# Designing a minibinder for a ribonuclease P protein

The target is the protein component of ribonuclease P from Ignavibacteria, part of the enzyme that trims precursor tRNAs. Its binding site combines hydrophobic side chains from a helix, strands and a loop with many lysines and arginines.

Target sequence: MKQFGLSTVEKLKRRNEIKKVISFGTTIFSADKKIKAIYFVEENQEKTAVKITPAVFKKLGCAVWRNRIKRLIRESYRLNKHELILKSTRKKKDLKIIFSPQNINEKTNKHVKLDEILPGMLDVINKIKEKI

Starting binder, 73 residues: QDDDDDDDFDFDELLDMVEQLANQGNPEEAFILLKAIVFFVFKNLDDIDEEDLREMKRLAKKIIKALKKQQQQ

Folding the sequences together gives this model.
Amino acid sequence: MKQFGLSTVEKLKRRNEIKKVISFGTTIFSADKKIKAIYFVEENQEKTAVKITPAVFKKLGCAVWRNRIKRLIRESYRLNKHELILKSTRKKKDLKIIFSPQNINEKTNKHVKLDEILPGMLDVINKIKEKI
Amino acid sequence: QDDDDDDDFDFDELLDMVEQLANQGNPEEAFILLKAIVFFVFKNLDDIDEEDLREMKRLAKKIIKALKKQQQQ
Repeated sequence: MKQFGLSTVEKLKRRNEIKKVISFGTTIFSADKKIKAIYFVEENQEKTAVKITPAVFKKLGCAVWRNRIKRLIRESYRLNKHELILKSTRKKKDLKIIFSPQNINEKTNKHVKLDEILPGMLDVINKIKEKI
Repeated sequence: QDDDDDDDFDFDELLDMVEQLANQGNPEEAFILLKAIVFFVFKNLDDIDEEDLREMKRLAKKIIKALKKQQQQ
């Protein structure tokens, strides 16, 4: 059950991997302009993985607010990750993704809810799926 | 446990990586990462405040000084 949720192996945590995604990844934006994603794709003939992390800059809000945004991004990804993972496996592509809020901060969106994040997340996930 | 994974990825961590590279004698890699932070992470200038700009300028000056010092040796 947990293997199909957002497990440890699906989390992008290593500093050298994050640095690689930022330095060499491709940036895309959701149509509603609320989500930005940076993704890095590699061929892997033996084993594939899709690793993700939210990134929320400190200036956007307090720690509690930022953690809520991160949780909403993770929830949105978990709900919509299945087809991306299947395609990544079929195409033998390792994929590392950083998701960030765009045009969202604590002053303008103090009580952010899932329905504010989910459409943008779905859009960028589908865009990434189309490119691999 | 899903909200306690210590995934606190933020701007300070990115800039710390730039400074660490510069301090470790890798100013060219520090510059590449700083450039990537500026152009790919901060697409909109509204996401950059005066404190961020000041810190990025400080790091850029540090990197340039290190590059010049390497050329003199």

The binder has an acidic leading loop and three helices, and every mutation below is in the binder. All structures here are predictions, and each binding outcome is computed from them rather than measured.

## Helix 2 and the leading loop

What happens when D10V replaces an aspartate salt-bridged to target Lys58, and F40L shrinks a side chain that grazes target Thr27, Lys36 and Ile38? Predicted binding is weaker than for the starting design. The candidate has no reliable placement on the target, so the lost charge, the lost ring or both could be responsible.

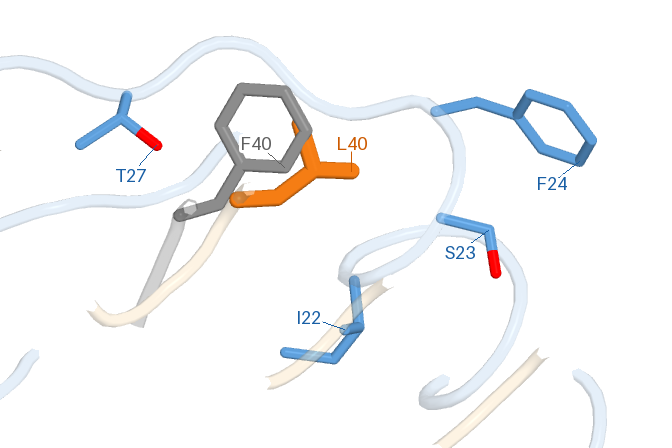
F40L with target Ile22, Ser23, Phe24 and Thr27, showing the old side chain in gray, the new one in orange and target residues in blue. Each close-up shows one of several predicted models, with close polar atoms joined by dashes; the text goes by what most predictions agree on, which may be fewer bonds.

Does D4Y, at a loop position with no steady target contact, make a difference? It is predicted to be neutral. The tyrosine finds no lasting partner either, and the starting design remains the running best.

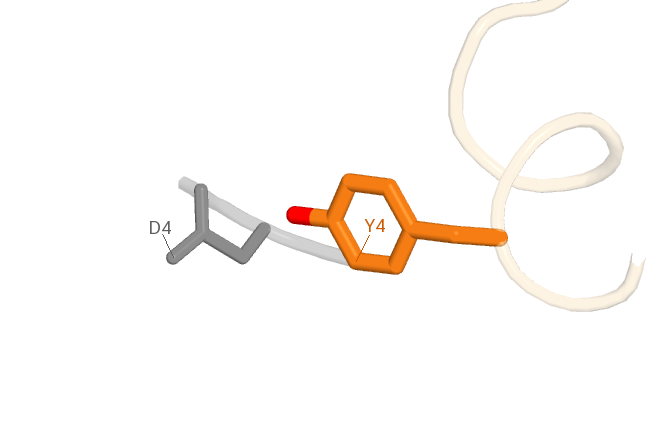
D4Y, with the old binder laid onto the new pose and no target residue close enough to draw.

How does the binder fare with D2E, at a position without stable contacts, and L33E, where leucine rests against target Lys19 and Ile22? Computed binding goes down, and the pose becomes uncertain. D2E is conservative, so the likelier cause is placing a charge against the target's hydrophobic Ile22.

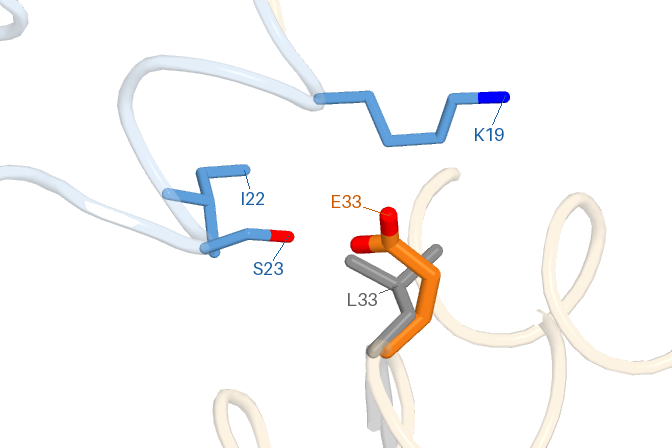
L33E laid onto the earlier pose, with target Lys19, Ile22 and Ser23.

What if L33F alone replaces that same leucine? Predicted binding is about unchanged, and the mutation is not kept. The ring meets the same target residues, while binder Glu29 gains a salt bridge to target Lys19. This spot appears to tolerate a larger hydrophobic group without rewarding it.

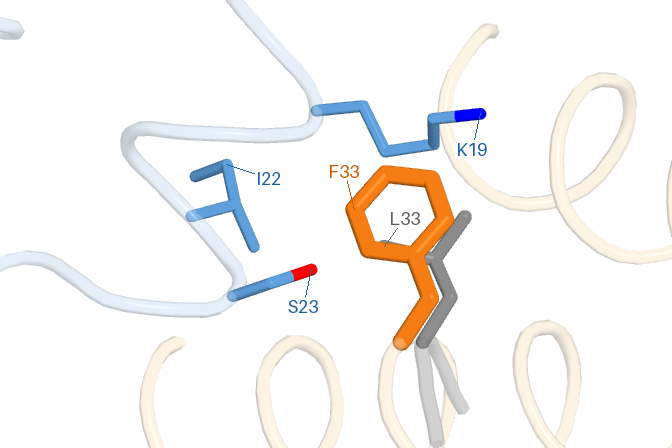
L33F beside target Lys19, Ile22 and Ser23.

What follows from D3E, D7K, F9G and M17L together? Binder Asp3 has no steady partner, Asp7 bonds to target Lys70 and Arg74, Phe9 lies against target Ile18, Ala55 and Ile98, and Met17 meets target Arg15 and Lys19. The set is predicted to impair binding, and no dependable pose emerges. Removing the ring from a hydrophobic patch and reversing a charge beside basic residues are both plausible causes.

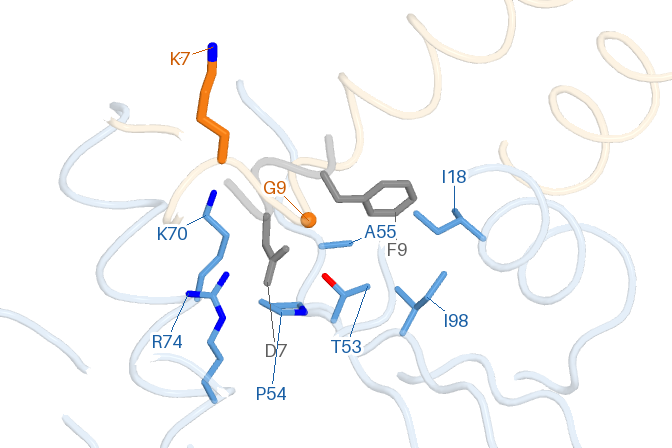
F9G and D7K with target Ile18, Ala55, Lys70, Arg74 and Ile98.

## Helix 1 and the loops

Do E28R and K43A matter, given that binder Glu28 has no regular contact and Lys43 leans on target Phe29? Computed binding holds level, so neither is retained. The new alanine only brushes target Phe29 and Lys36, suggesting that the lysine offers little net benefit.

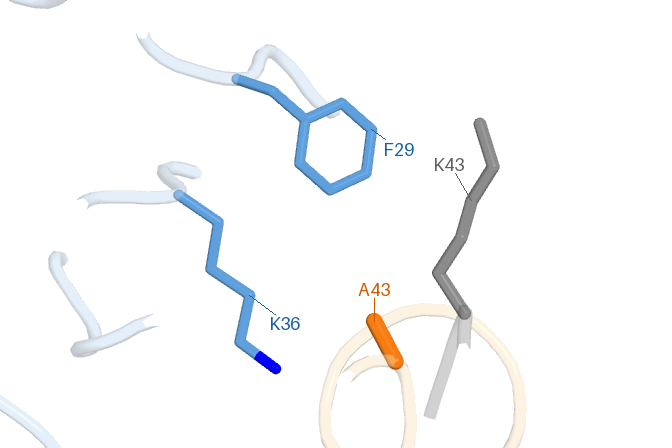
K43A with target Phe29 and Lys36.

In helix 1, what comes of F11M and L14I, whose original side chains touch target Phe57 and Ile22, respectively? The pair is predicted to be neutral and is left behind. Each replacement keeps its partner, so a similar hydrophobic group seems to serve.

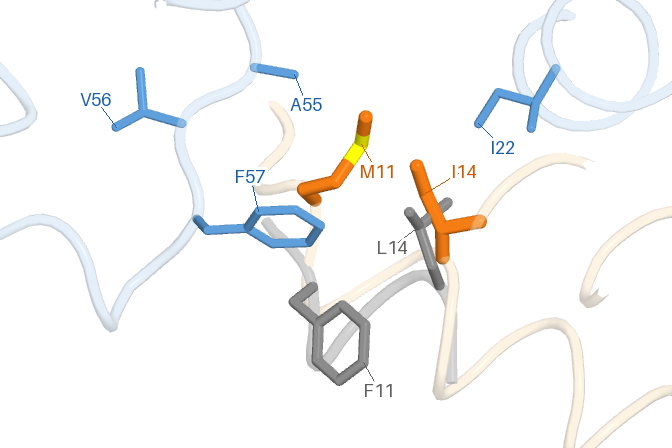
F11M and L14I with target Ile22, Ala55, Val56 and Phe57.

What if Q1D, D3E and Q20E alter positions lacking steady contacts, while K43S replaces the lysine against target Phe29? Predicted binding is stronger, and this candidate becomes the running best. Binder Glu20 forms a salt bridge with target Arg15, and Ser43 hydrogen-bonds to target Lys36. Binder Asp1 just reaches target Lys11, while Glu3 stays free. Added negative charge plausibly suits this basic site, though no single mutation can take the credit.

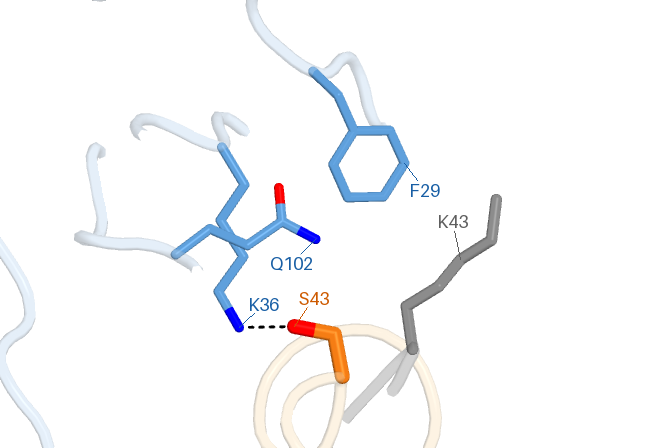
K43S with target Phe29, Lys36 and Gln102.

How do D7E, D8A, A36I and I37D affect this new design? Binder Asp7 skims target Lys13 and Thr53, and Asp8 pairs with target Arg66 and Lys70. Binder Ala36 sits against target Ile22, which Ile37 grazes. The result is a large predicted loss, with no trustworthy pose. Lost salt bridges, crowding and a charge near target Ile22 are all possible explanations.

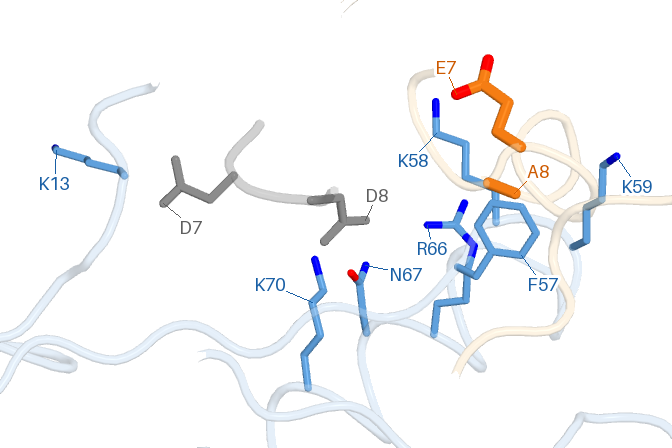
D8A and D7E laid onto the earlier pose, with target residues including Lys13, Arg66 and Lys70.

What about D4L, M17R, S43A and D49Q? In the running best, Asp4 pairs with target Arg74, Met17 contacts target Arg15, Ile18 and Lys19, Ser43 bonds to target Lys36, and Asp49 brushes target Lys59. Computed binding drops sharply, and the binder cannot be placed reliably. An arginine among positive charges, together with fewer acids, may work against association.

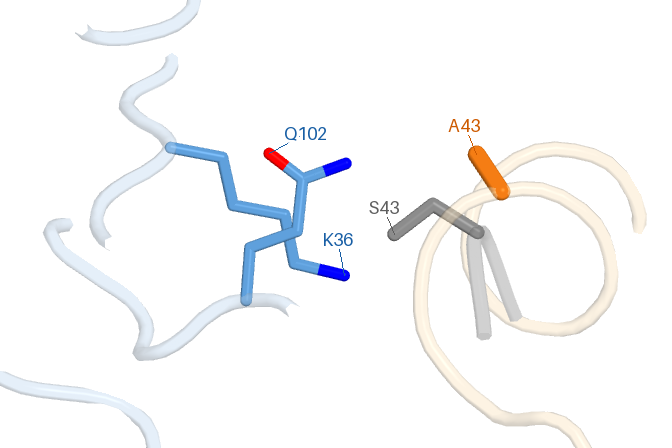
S43A laid onto the earlier pose, with target Lys36 and Gln102.

How does S43A, at the serine bonded to target Lys36, fare alongside F9L, V41M and D47L? Binder Phe9 covers target Ile18, Thr53, Ala55 and Ile98, Val41 meets target Phe57, and Asp47 skims target Phe57, Lys59 and Leu60. The combination is predicted to be deleterious. Binder Leu9 retains only target Ile18 and Ala55, and Ala43 trades the hydrogen bond for contact with target Gln102. Binder Met41 keeps target Phe57 and Leu47 settles against target Lys59 and Leu60, apparently without compensating.

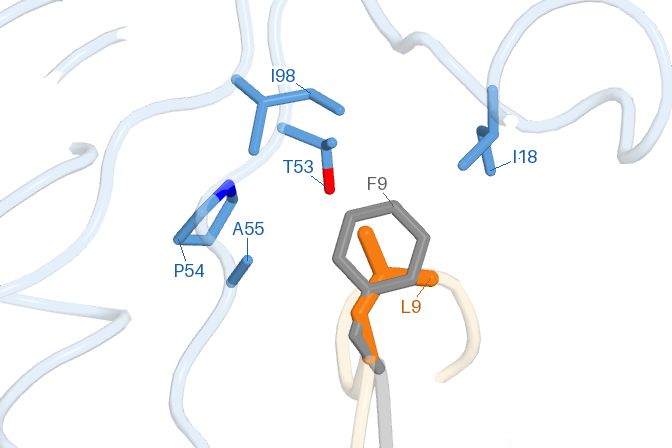
F9L with target Ile18, Thr53, Pro54, Ala55 and Ile98.

Does reversing a charge with D2K matter where the aspartate has no stable partner? Predicted binding hardly moves, and the running best stands. The lysine is also unpaired, suggesting that not every acid in this loop contributes.

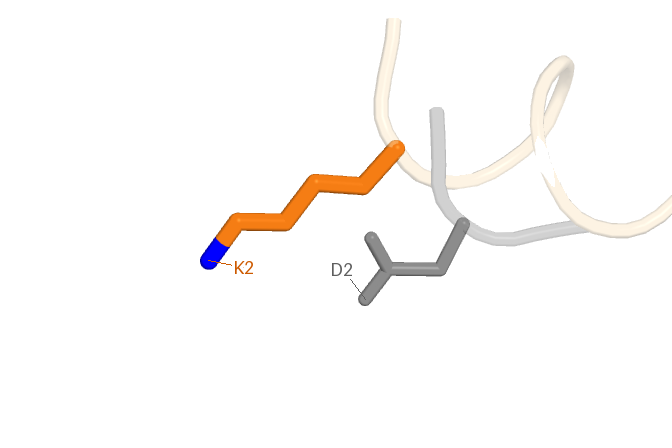
D2K, with no target residue near enough to draw.

## Helix 2 and the target's hydrophobic surface

What do the smaller side chains of A36G and I37T do, where alanine presses on target Ile22 and isoleucine lightly touches it? They bring a large predicted gain, and both enter the running best. Each new residue only grazes target Ile22, while binder Met17 loses target Ile18 and binder Phe40 loses target Thr27. These contacts do not explain the gain. Less bulk may let helix 2 sit differently, since binder Phe40 now lies against the target's strands.

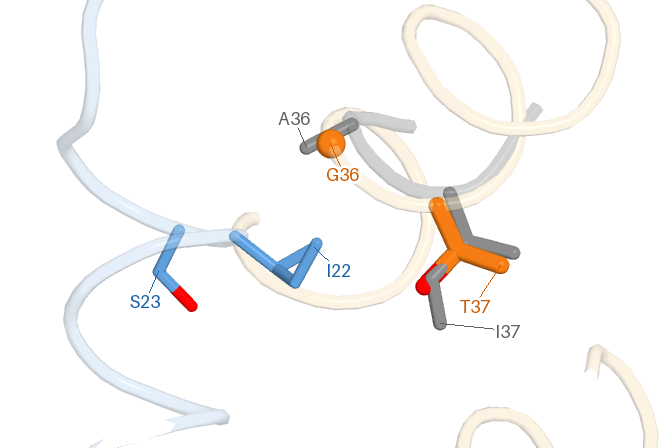
A36G and I37T with target Ile22 and Ser23.

What results from D5Q, F11L, L33Y and D49P? Here binder Asp5 bonds to target Lys70 and Arg74, Phe11 touches target Phe57, Leu33 meets target Lys19 and Ile22, and Asp49 pairs with target Lys59. Computed binding goes down. Binder Tyr33 keeps its partners, but Gln5 disengages and Leu11 and Pro49 make only glancing contact. Despite some new contacts elsewhere, salt bridges to target Arg15 and Lys58 also disappear, so lost charge pairing is a plausible contributor.

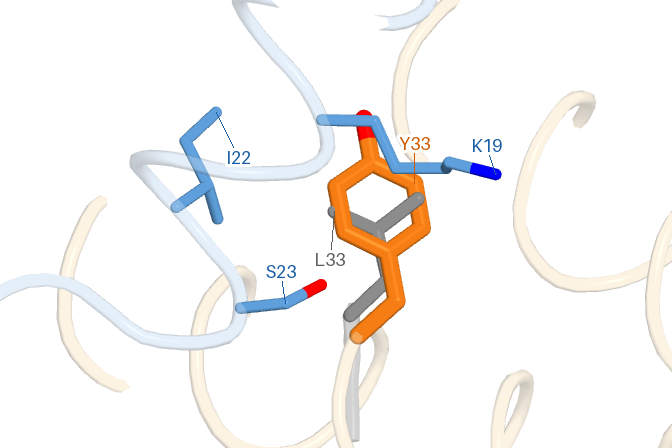
L33Y with target Lys19, Ile22 and Ser23.

How do D7H, L14D, M17L and F40L fare together? Binder Asp7 pairs with target Lys13, Leu14 touches target Ile22, and Met17 meets target Arg15 and Lys19. Binder Phe40 nestles among target Lys36, Ala37, Ile38, Ile98 and Ser100, with a backbone hydrogen bond to that lysine. Predicted binding is far weaker, with no convincing pose. The candidate probably disrupts hydrophobic packing and charge pairing at once.

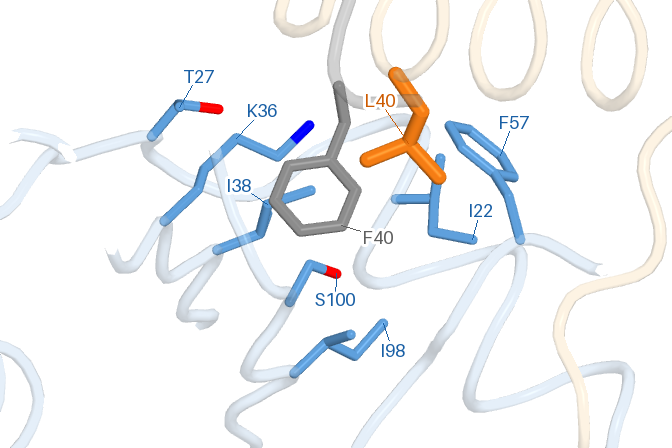
F40L with target residues including Lys36, Ile38, Ile98 and Ser100.

What if F40I replaces that same ring, and F39T changes a neighbor without steady target contact? The pair is predicted to impair binding. Binder Ile40 keeps the backbone bond but packs only against target Ile38, and Thr39 stays unengaged. Binder Phe11 gains target Ala55, Ile98 and Ser100, while Phe9 loses target Ile98. Isoleucine probably fills the space less well, although an effect of F39T cannot be excluded.

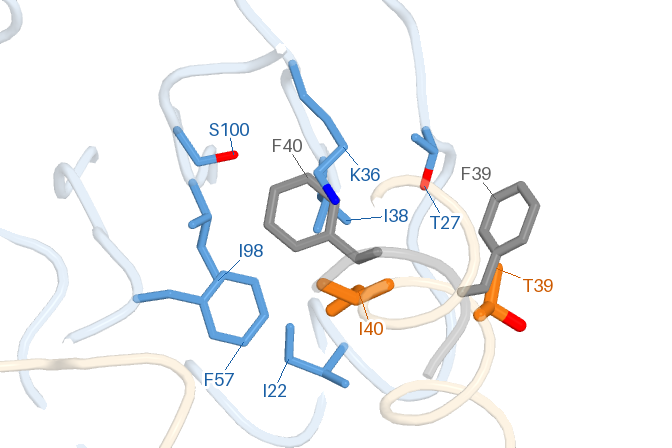
F40I and F39T with target residues including Lys36, Ile38 and Ile98.

What happens with F40H at that position plus F9L, where the ring contacts target Ile18, Ile22, Ala55 and Ile98? The outcome is a predicted loss. Binder His40 keeps the backbone bond and hydrogen-bonds to target Ser100 but gives up the broad packing, and Leu9 loses target Ile22. The added polar bond seems not to repay the lost hydrophobic contact.

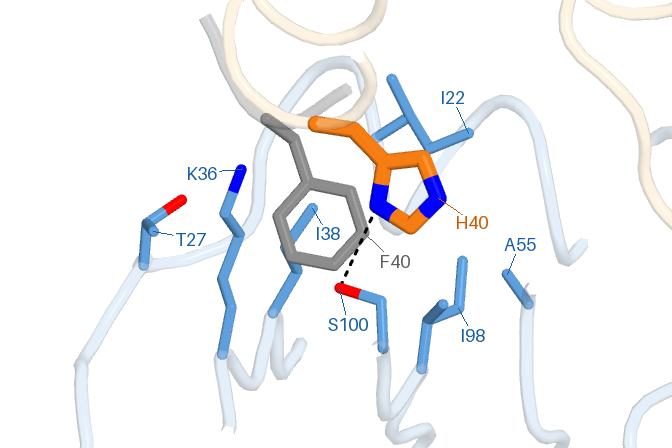
F40H with target residues including Lys36, Ile38, Ile98 and Ser100.

## The polar edges of the site

How much changes when D8F removes salt bridges to target Arg66 and Lys70, and L21K replaces a leucine grazing target Lys19? Computed binding stays about the same, and neither is kept. Binder Phe8 finds no steady partner, and Lys21 lies against target Lys19 despite their like charges. The pose shifts, which may offset these apparent costs, but the contacts give no clear explanation.

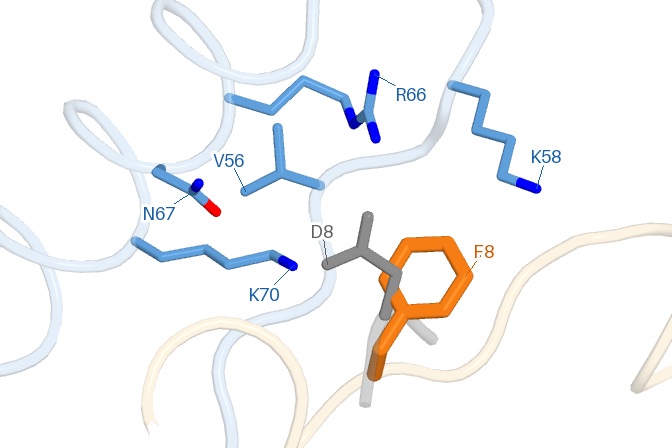
D8F with target Val56, Lys58, Arg66, Asn67 and Lys70.

What does S43D do alone, where serine touches target Phe29 and hydrogen-bonds to target Lys36? It is predicted to improve binding and joins the running best. Binder Asp43 forms a salt bridge with target Lys36, rests against target Gln102 and hydrogen-bonds to the backbone of target Asn103. A carboxylate can both pair with a charge and accept hydrogen bonds. That likely outweighs losing binder Asp10's salt bridge and the packing of binder Phe11 and Leu14.

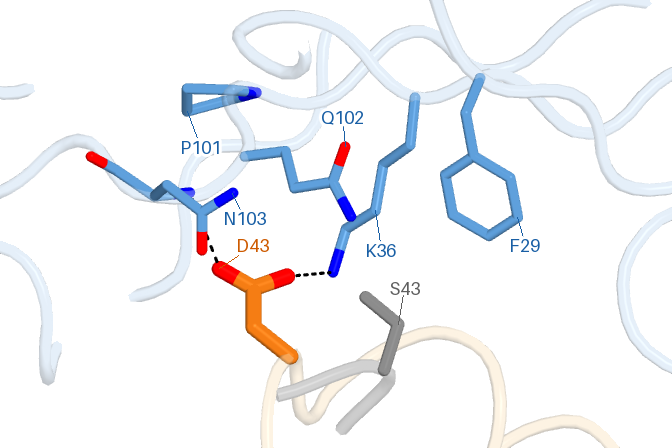
S43D with target Phe29, Lys36, Pro101, Gln102 and Asn103.

## The whole interface

The best design overall carries Q1D, D3E, Q20E, A36G, I37T and K43D, the last reached by way of serine. Its predicted binding is far stronger than the starting design's, and its interface is modelled with confidence.

Final binder: DDEDDDDDFDFDELLDMVEELANQGNPEEAFILLKGTVFFVFDNLDDIDEEDLREMKRLAKKIIKALKKQQQQ

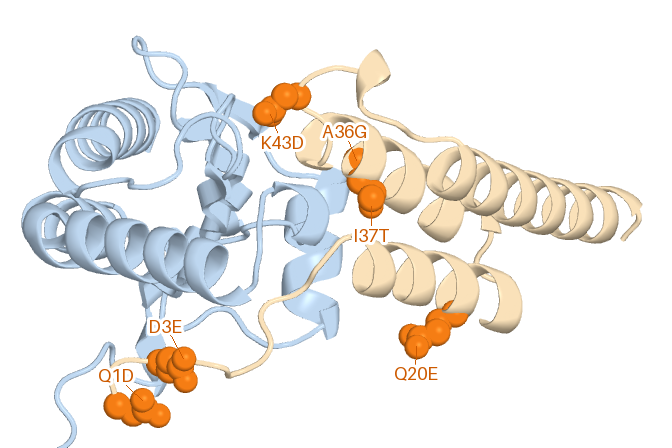
The final complex, with the target pale blue, the binder pale orange and side chains that differ from the start as orange spheres.

The predictions favor a hydrophobic center built on binder Phe9, against target Ile18, Ala55 and Ile98, and binder Phe40, against the target's strands, Ile22 and Phe57. Every candidate replacing either ring has weaker predicted binding, though each carries other mutations too. Binder Met17, Leu33 and Val41 add nonpolar contact, and position 33 accepts phenylalanine as well. Small residues at binder positions 36 and 37, glycine and threonine, are strongly favored as a pair.

Around this center, the predictions favor acids within reach of the target's basic residues. Binder Asp43 beside target Lys36 has the most direct support. Binder Glu20 pairs with target Arg15, binder Asp49 and Asp52 with target Lys59, and the leading loop with target Lys11, Lys13, Lys70 and Arg74, although some of that loop's acids appear dispensable. Judging from combined mutations, the things to avoid are replacing the central phenylalanines, placing acids against target Ile22, and stripping acids while adding positive charge beside target Arg15.